User: The target is the HTH-type transcriptional regulator AlsR, the Als operon regulatory protein of Enterobacteriaceae.

Target sequence: MALLERRELDAGIWRMAIEPAVGFTSIRLHESAFMVAVPEDHDLASRDSVPLAALRNEYFVTLPSVHSDWGFLQRVCQQAGFSPMIIREVVEPQTVLAMISMGIGITLMADGYAQMSWPGVVFRPLEERIPADLYIVYDQQQATPALEKTGGGVDGMMSVPDGD

Starting minibinder: SVEYYAKFFRGSDDPDLRAAFERLVDAIERDKSNAEIDKAWVDLIAAIRKDAKKHPEGSEQWLELLNAYAFVNGVMNAYFLARQ

Predicted structure:
């Protein structure tokens, strides 16, 4: 009974590293970085890369900080010397990009979104690497031999790589 | 849904939006080149963005056009992925 309960808590997939408690392990599954997304007619759209501080006077459209990367991104911006002016919070990433395509603001998004096409939106790398990596986190004391043997490999759990 | 947005575009008061939608549908149904279908997609999005500027931000029509943008891009990204 206790072993089954421990197995129910064994593993999960997160975009950013979680500080493990004693007995937990984090393994990076996918390297990723944040990019800036701007309207195609924005001055930044013509640049090869953008320093984070160049965004200090921009208006941001984001996902809510409670259930997204935006808590982390706000801290990163603050460490760079500014607090992002968030003018809209919306639930879905595609709605963020729709607003940007209509000139409402800019955002930061994981580079996986740049692999898709979003007419009216241009993605540019930042000069600074802001990690958007994916991790698997598991309880080493409850891990099965197969999980430990693979170094915490992915077993087909339901997580989406860009899960905002 | 596809049916909902087909009705949305075909019922639009904007003739450019209606025409851009029908050109995309025609390009897909006739299996035109990827470049031709991509252009029709970009043109429909431009028409959506142009029509959205006619409405107050946050109005019901503006929100419908925002959702239409998201829907069309979702369908077209999936369409091109399937052609790979």
């Amino acid at each position: 009974m206790a072993l089954l309960e421990r197995r129910e808590l064994d593993a999960g997939i997160w975009r950013m590293a979680i500080e493990p408690a004693v007995g937990f392990t984090s393994i990076r599954l996918h390297e990723s970085a944040f990019m800036v997304a701007v309207p195609e007619d924005h001055d930044l759209a013509s640049r090869d890369s953008v320093p984070l501080a160049a965004l200090r006077n921009e208006y941001f459209v984001t996902l809510p900080s409670v259930h997204s990367d935006w808590g982390f991104l706000q801290r990163v911006c603050q460490q760079a010397g500014f607090s992002p002016m968030i003018i809209r919070e919306v639930v879905e990433p595609q709605t963020v990009l729709a607003m940007i395509s209509m000139g409402i603001g800019i955002t930061l998004m994981a580079d996986g979104y740049a692999q898709m096409s979003w007419p009216g939106v241009v993605f540019r790398p930042l000069e600074e690497r802001i990690p958007a990596d994916l991790y698997i986190v598991y309880d080493q004391q409850q891990a099965t031999p197969a999980l430990e043997k693979t170094g915490g490999g992915v077993d087909g759990m339901m997580s989406v790589p860009d899960g905002d | 849904s596809v049916e909902y947005y087909a009705k949305f575009f075909r019922g639009s008061d904007d003739p450019d939006l209606r025409a851009a939608f029908e050109r995309l549908v025609d390009a897909i149904e006739r299996d035109k080149s990827n470049a031709e279908i991509d252009k029709a997609w970009v043109d429909l999005i431009a028409a959506i963005r142009k029509d959205a500027k006619k409405h107050p931000e946050g109005s019901e029509q503006w929100l419908e056009l925002l959702n239409a943008y998201a829907f069309v891009n979702g369908v077209m990204n999936a369409y091109f992925l399937a052609r790979q």

Advisor: All structures and binding outcomes here are predictions from modeled complexes, not measurements.

User: The first step is Trp41Tyr, in binder helix 3, where tryptophan rests against target Ser117 and Pro119. Tell me whether it affects binding.

Advisor: It seems to: predicted binding improves. Tyrosine keeps both contacts and adds hydrogen bonding to Ser117, including its backbone, which probably anchors the helix to this target loop. The variant becomes the incumbent, the design that further changes build on.

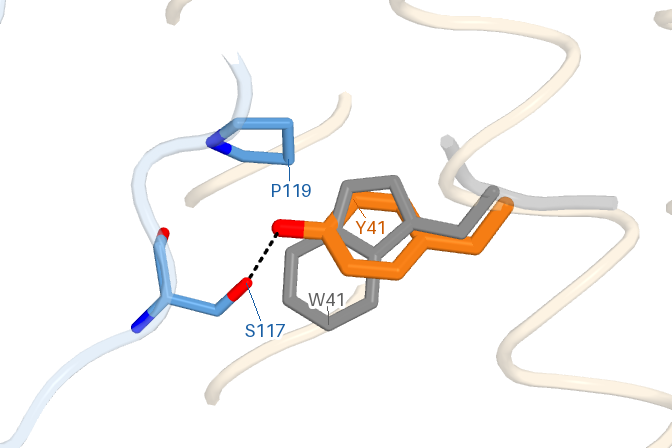
Trp41Tyr, with the old side chain gray, the new one orange, and target Ser117 and Pro119 blue. The close-ups each come from a single predicted structure, whose polar contacts are dashed; the text goes by what most predictions agree on, which may be fewer bonds.

User: Binder Ile45 in helix 3 touches target Pro119, and Asn73 in helix 4 touches target Trp118. Is Ile45Val + Asn73Arg a gain or a loss?

Advisor: Seemingly a large loss, with no reliable binding arrangement predicted. Valine may be too short or arginine too bulky, but their effects can't be separated.

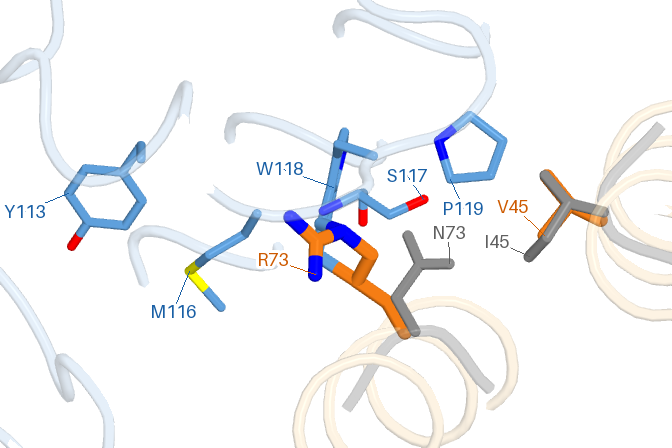
Ile45Val + Asn73Arg near target Ser117, Trp118 and Pro119.

User: Binder Arg49, in helix 3, forms a salt bridge with target Glu40 and hydrogen-bonds to Ser101's backbone. Binder Tyr69, in helix 4, contacts target Ala98, Ser101, Met102 and Trp118 and hydrogen-bonds to Pro119's backbone. Should I prioritize Arg49Leu + Tyr69Val?

Advisor: No, predicted binding falls sharply, and the binder's placement becomes uncertain. Neither replacement can supply those polar bonds, a plausible cause.

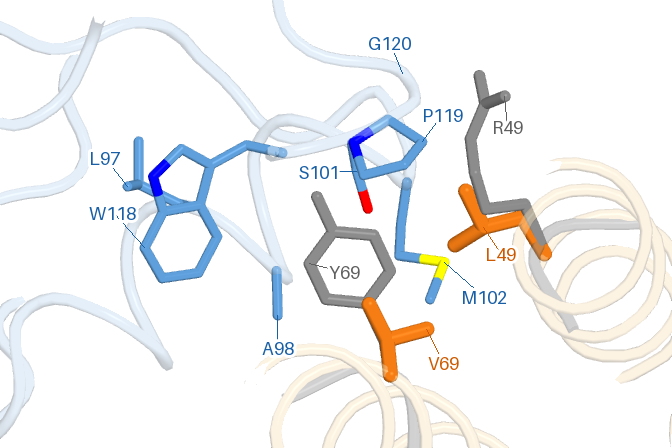
Arg49Leu + Tyr69Val laid onto the earlier pose, near target Ser101, Met102 and Pro119.

User: Does Tyr69Lys alone, replacing that same ring, affect binding?

Advisor: It seems to: modeled binding weakens greatly, leaving no trustworthy pose. A flexible, charged chain probably suits this largely nonpolar patch poorly.

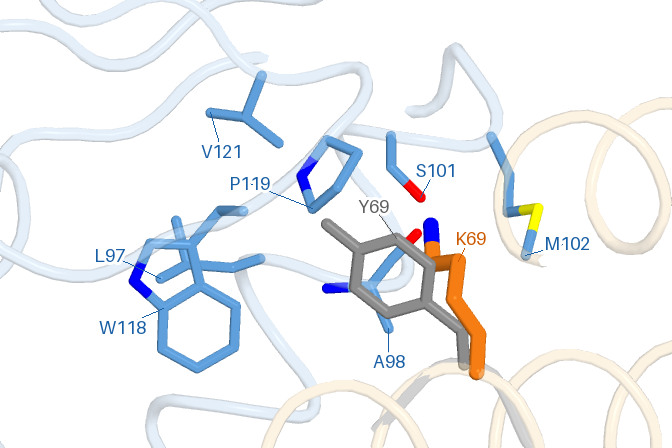
Tyr69Lys laid onto the earlier pose, near target Ala98, Ser101 and Pro119.

User: Binder Val42, in helix 3, only grazes target Pro119. Is Val42Ala a gain or a loss?

Advisor: A large predicted loss. Alanine makes no lasting target contact, and binder Tyr41 loses its bond to target Ser117's backbone. Valine may help position its neighbor.

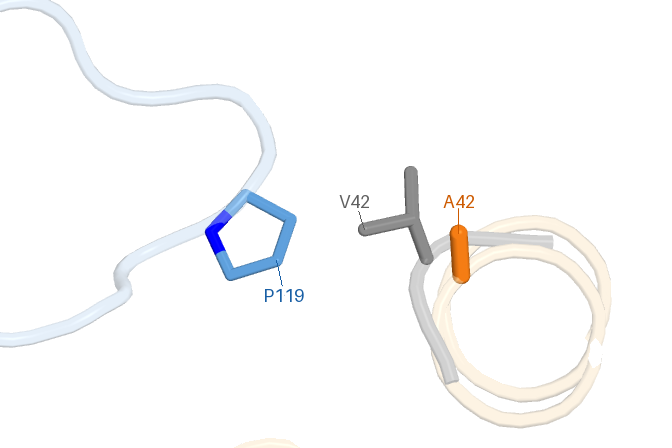
Val42Ala beside target Pro119.

User: In binder helix 4, Leu66 lies against target Ala98 and Met99, while Asn77 touches target Met116 and Ser117 and hydrogen-bonds to the latter's backbone. Should I prioritize Leu66Ser + Asn77Leu?

Advisor: No, expected binding drops steeply, with no dependable pose. Losing nonpolar packing, the hydrogen bond or both could explain it.

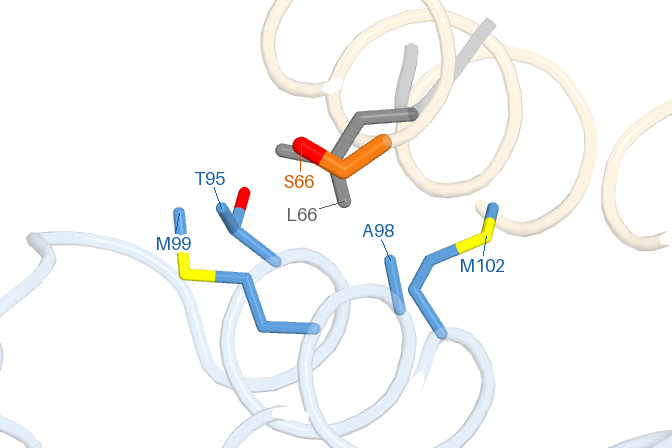
Leu66Ser near target Ala98, Met99 and Met102.

User: Binder Ala70, in helix 4, touches target Gln94. Tell me whether Ala70Lys affects binding.

Advisor: It seems to: predicted binding improves. Lysine keeps that contact, forms a salt bridge with target Glu92, hydrogen-bonds to Thr95 and lies along Thr95 and Ala98. Its length and charge apparently engage partners beyond alanine's reach. Binder Arg49 also gains contact with target Ser101, and binder Trp62 with target Met102. The incumbent now carries Tyr41 and Lys70.

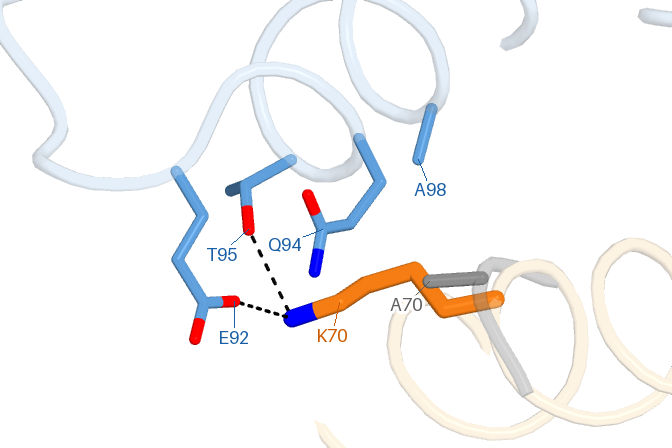
Ala70Lys with target Glu92, Gln94, Thr95 and Ala98.

User: Binder Leu66 now touches target Ala98, Met99 and Met102, and binder Tyr69 still bonds to target Pro119. Is Leu66Trp + Tyr69His a gain or a loss?

Advisor: Seemingly a heavy loss, and the modeled complex is unreliable. Tryptophan may crowd the target helix, or histidine may fall short of Pro119.

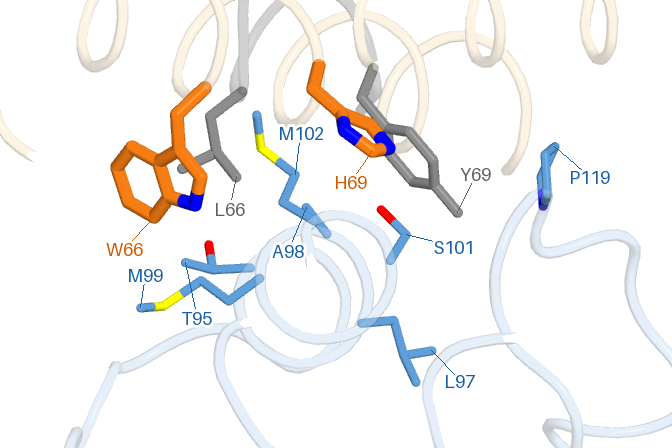
Leu66Trp + Tyr69His near target Ala98, Met99, Met102 and Pro119.

User: Should I prioritize Ile45Arg, replacing the isoleucine that sits against target Pro119?

Advisor: No, computed binding falls greatly, and no convincing pose emerges. Proline's nonpolar ring probably favors a compact hydrophobic partner over a long, charged one.

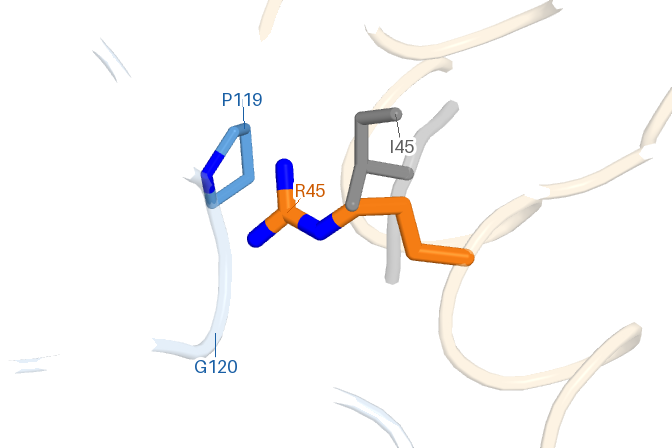
Ile45Arg beside target Pro119 and Gly120.

User: Binder Leu65, in helix 4, just brushes target Met102. Does Leu65His affect binding?

Advisor: It seems to: predicted binding weakens. Histidine's contact is equally faint, while binder Arg49 loses touch with target Gly120. The direct contacts don't explain the decline.

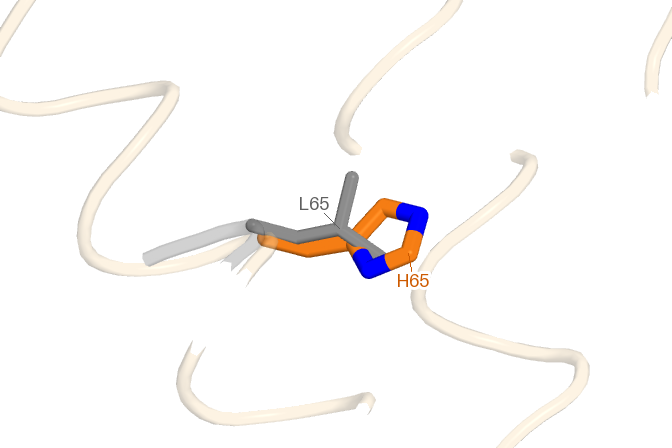
Leu65His, with no target residue close enough to draw.

User: Binder Tyr69 meets target Ala98 and Ser101 and bonds to Pro119's backbone. Is Tyr69Phe a gain or a loss, in your view?

Advisor: A large predicted loss. The ring still meets Ala98 and Ser101, but the hydrogen bond disappears. Binder Ala52 and Lys70 lose contact with target Met102 and Ala98, respectively, though binder Arg49 gains a hydrogen bond to target Ser101. Only the hydroxyl is removed, so its bond probably helps seat the whole interface.

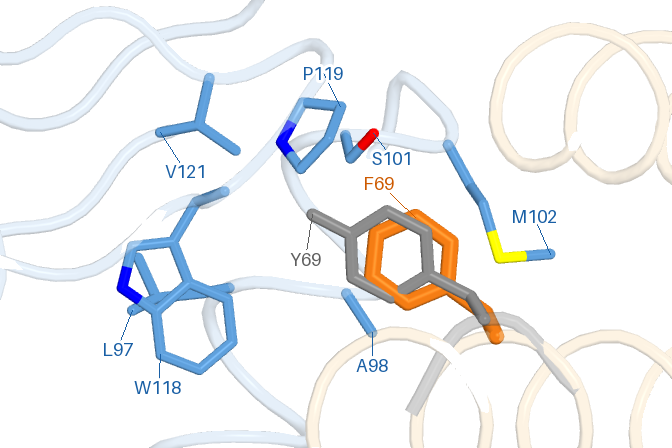
Tyr69Phe among target Ala98, Ser101, Trp118 and Pro119.

User: Binder Lys32, in a loop, has no stable target contact, while Asn73 touches target Trp118. Should I prioritize Lys32Ala + Asn73Thr?

Advisor: Yes, predicted binding rises, and both changes join the incumbent. Ala32 still lacks a stable contact, and Thr73 still touches Trp118. Threonine's methyl group may suit that ring, but the contacts show no clear cause, and neither change can be credited alone.

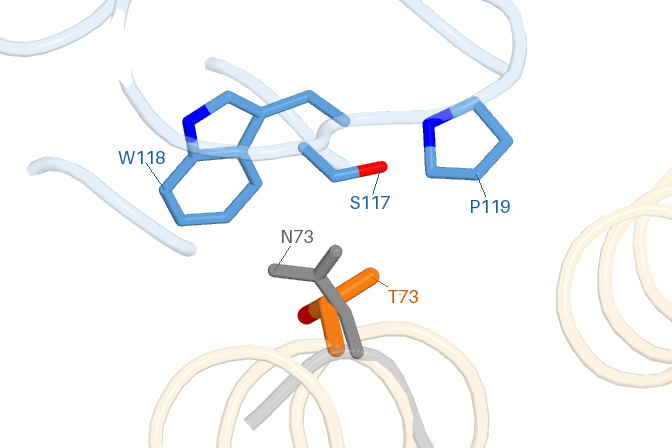
Asn73Thr near target Ser117, Trp118 and Pro119.

User: Binder Glu57, in a loop, forms a salt bridge with target Arg88 and touches Ile104. Tell me whether Glu57Ala affects binding.

Advisor: It doesn't appear to in the predictions, so the incumbent stays. Alanine loses the bridge and only skims Ile104, suggesting those contacts add little.

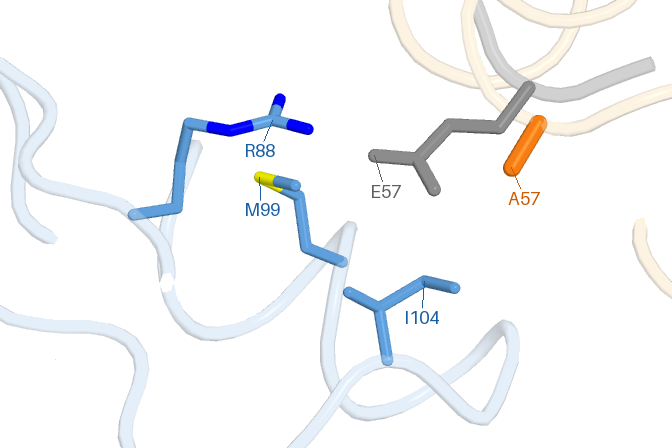
Glu57Ala with target Arg88, Met99 and Ile104.

User: Is Leu65Phe, replacing the leucine that brushes target Met102, a gain or a loss?

Advisor: Seemingly neither, a predicted wash, and it isn't kept. Phenylalanine also hardly reaches Met102, though binder Val42 and Lys53 gain contacts with target Pro119 and Met102, respectively. Given histidine's result, this position may simply prefer a hydrophobic residue.

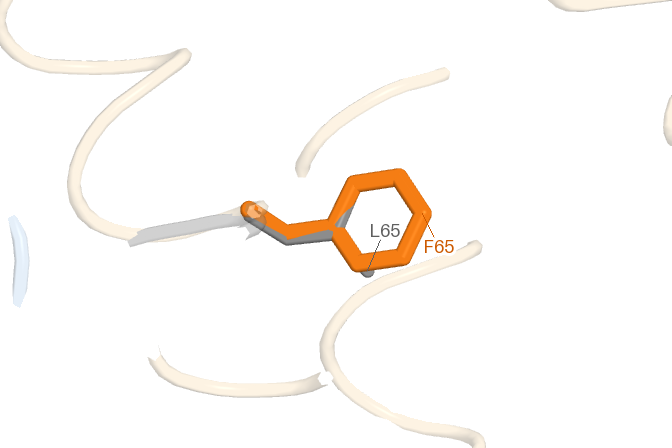
Leu65Phe, with no target residue near enough to show.

User: Should I prioritize Thr73Tyr, where threonine rests on target Trp118?

Advisor: No, predicted binding falls sharply. Tyrosine reaches target Leu97, Ala98, Trp118 and Pro119, even bonding to Pro119's backbone. However, binder Ala52 and Leu66 lose target Met102, and binder Arg49 loses target Gly120. The large ring probably shifts the binder, outweighing the added contacts.

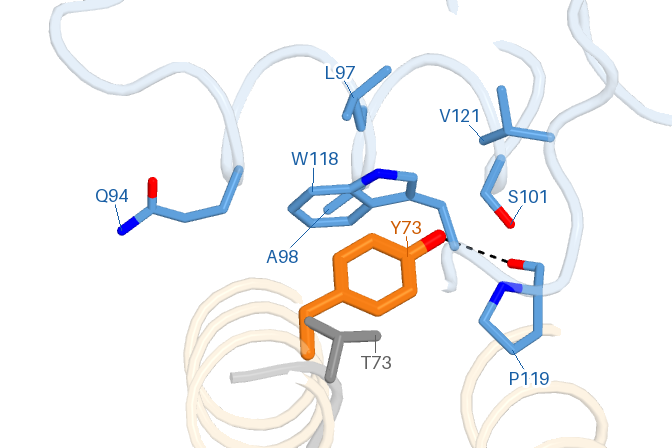
Thr73Tyr among target Leu97, Ala98, Trp118 and Pro119.

User: Binder Trp62, in helix 4, covers target Met99, Met102 and Ile104. Does Trp62Asp affect binding?

Advisor: It seems to: computed binding weakens greatly, with no credible placement. Small, charged aspartate is probably unable to cover this hydrophobic patch.

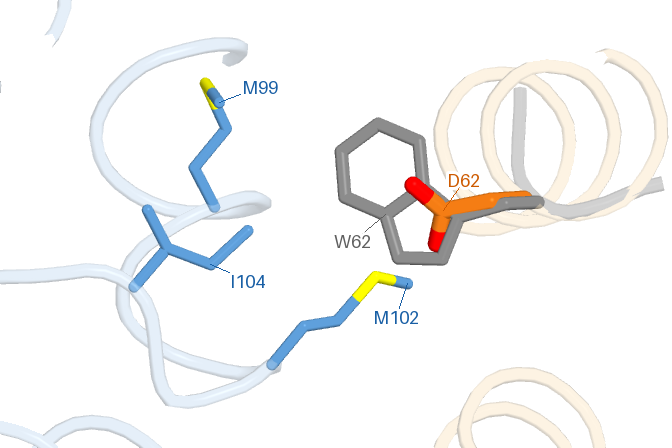
Trp62Asp laid onto the earlier pose, near target Met99, Met102 and Ile104.

User: Binder Glu57 pairs with target Arg88, and binder Leu66 touches target Ala98, Met99 and Met102. Is Glu57Lys + Leu66Met a gain or a loss?

Advisor: A predicted loss. Lys57 touches target Ile104 without the salt bridge, Met66 shifts to target Thr95 and Ala98, and binder Trp62 loses target Met99. Since Glu57Ala is tolerated, repulsion from Arg88 or altered packing seems a likelier cause than the missing bridge.

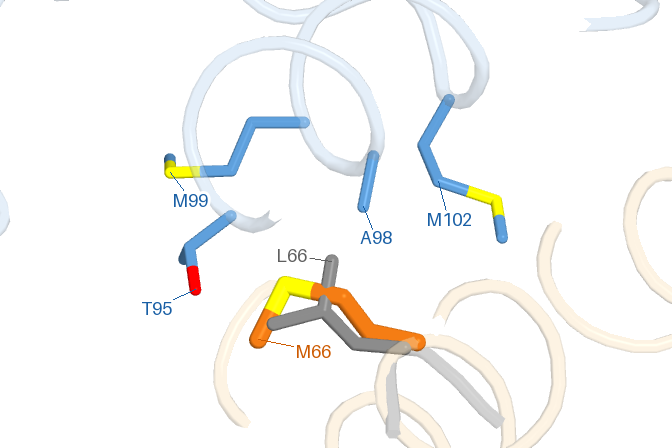
Leu66Met near target Thr95, Ala98, Met99 and Met102.

User: Which design is best overall?

Advisor: The incumbent with Lys32Ala + Trp41Tyr + Ala70Lys + Asn73Thr. It is predicted to bind far better than the starting design, with a confidently modeled interface.

Final sequence: SVEYYAKFFRGSDDPDLRAAFERLVDAIERDASNAEIDKAYVDLIAAIRKDAKKHPEGSEQWLELLNAYKFVTGVMNAYFLARQ

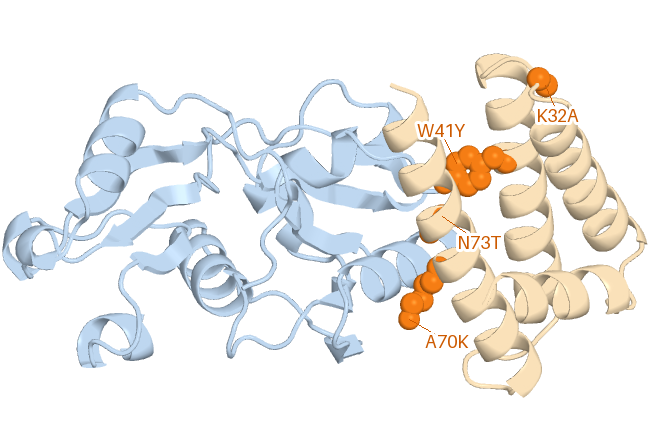
The final complex, with the target pale blue, the binder pale orange and the changed side chains as orange spheres.

User: What does this target want from a binder?

Advisor: The predictions favor hydrophobic packing held in place by well-aimed polar bonds. Binder Tyr41 and Tyr69 offer hydroxyls to the target backbone at Ser117 and Pro119, and binder Lys70 extends a positive charge to target Glu92. Hydrophobic Trp62 covers target Met99, Met102 and Ile104, while Ile45 meets target Pro119, with Val42 apparently in support. Position 73 does best with something small, such as threonine. Binder Arg49, Leu66 and Asn77 look worth keeping, though the evidence comes only from paired changes.

The predictions disfavor charge at binder positions 45 and 62, bulk at 73, alanine at 42, histidine at 65 and every tested replacement of Tyr69, even phenylalanine.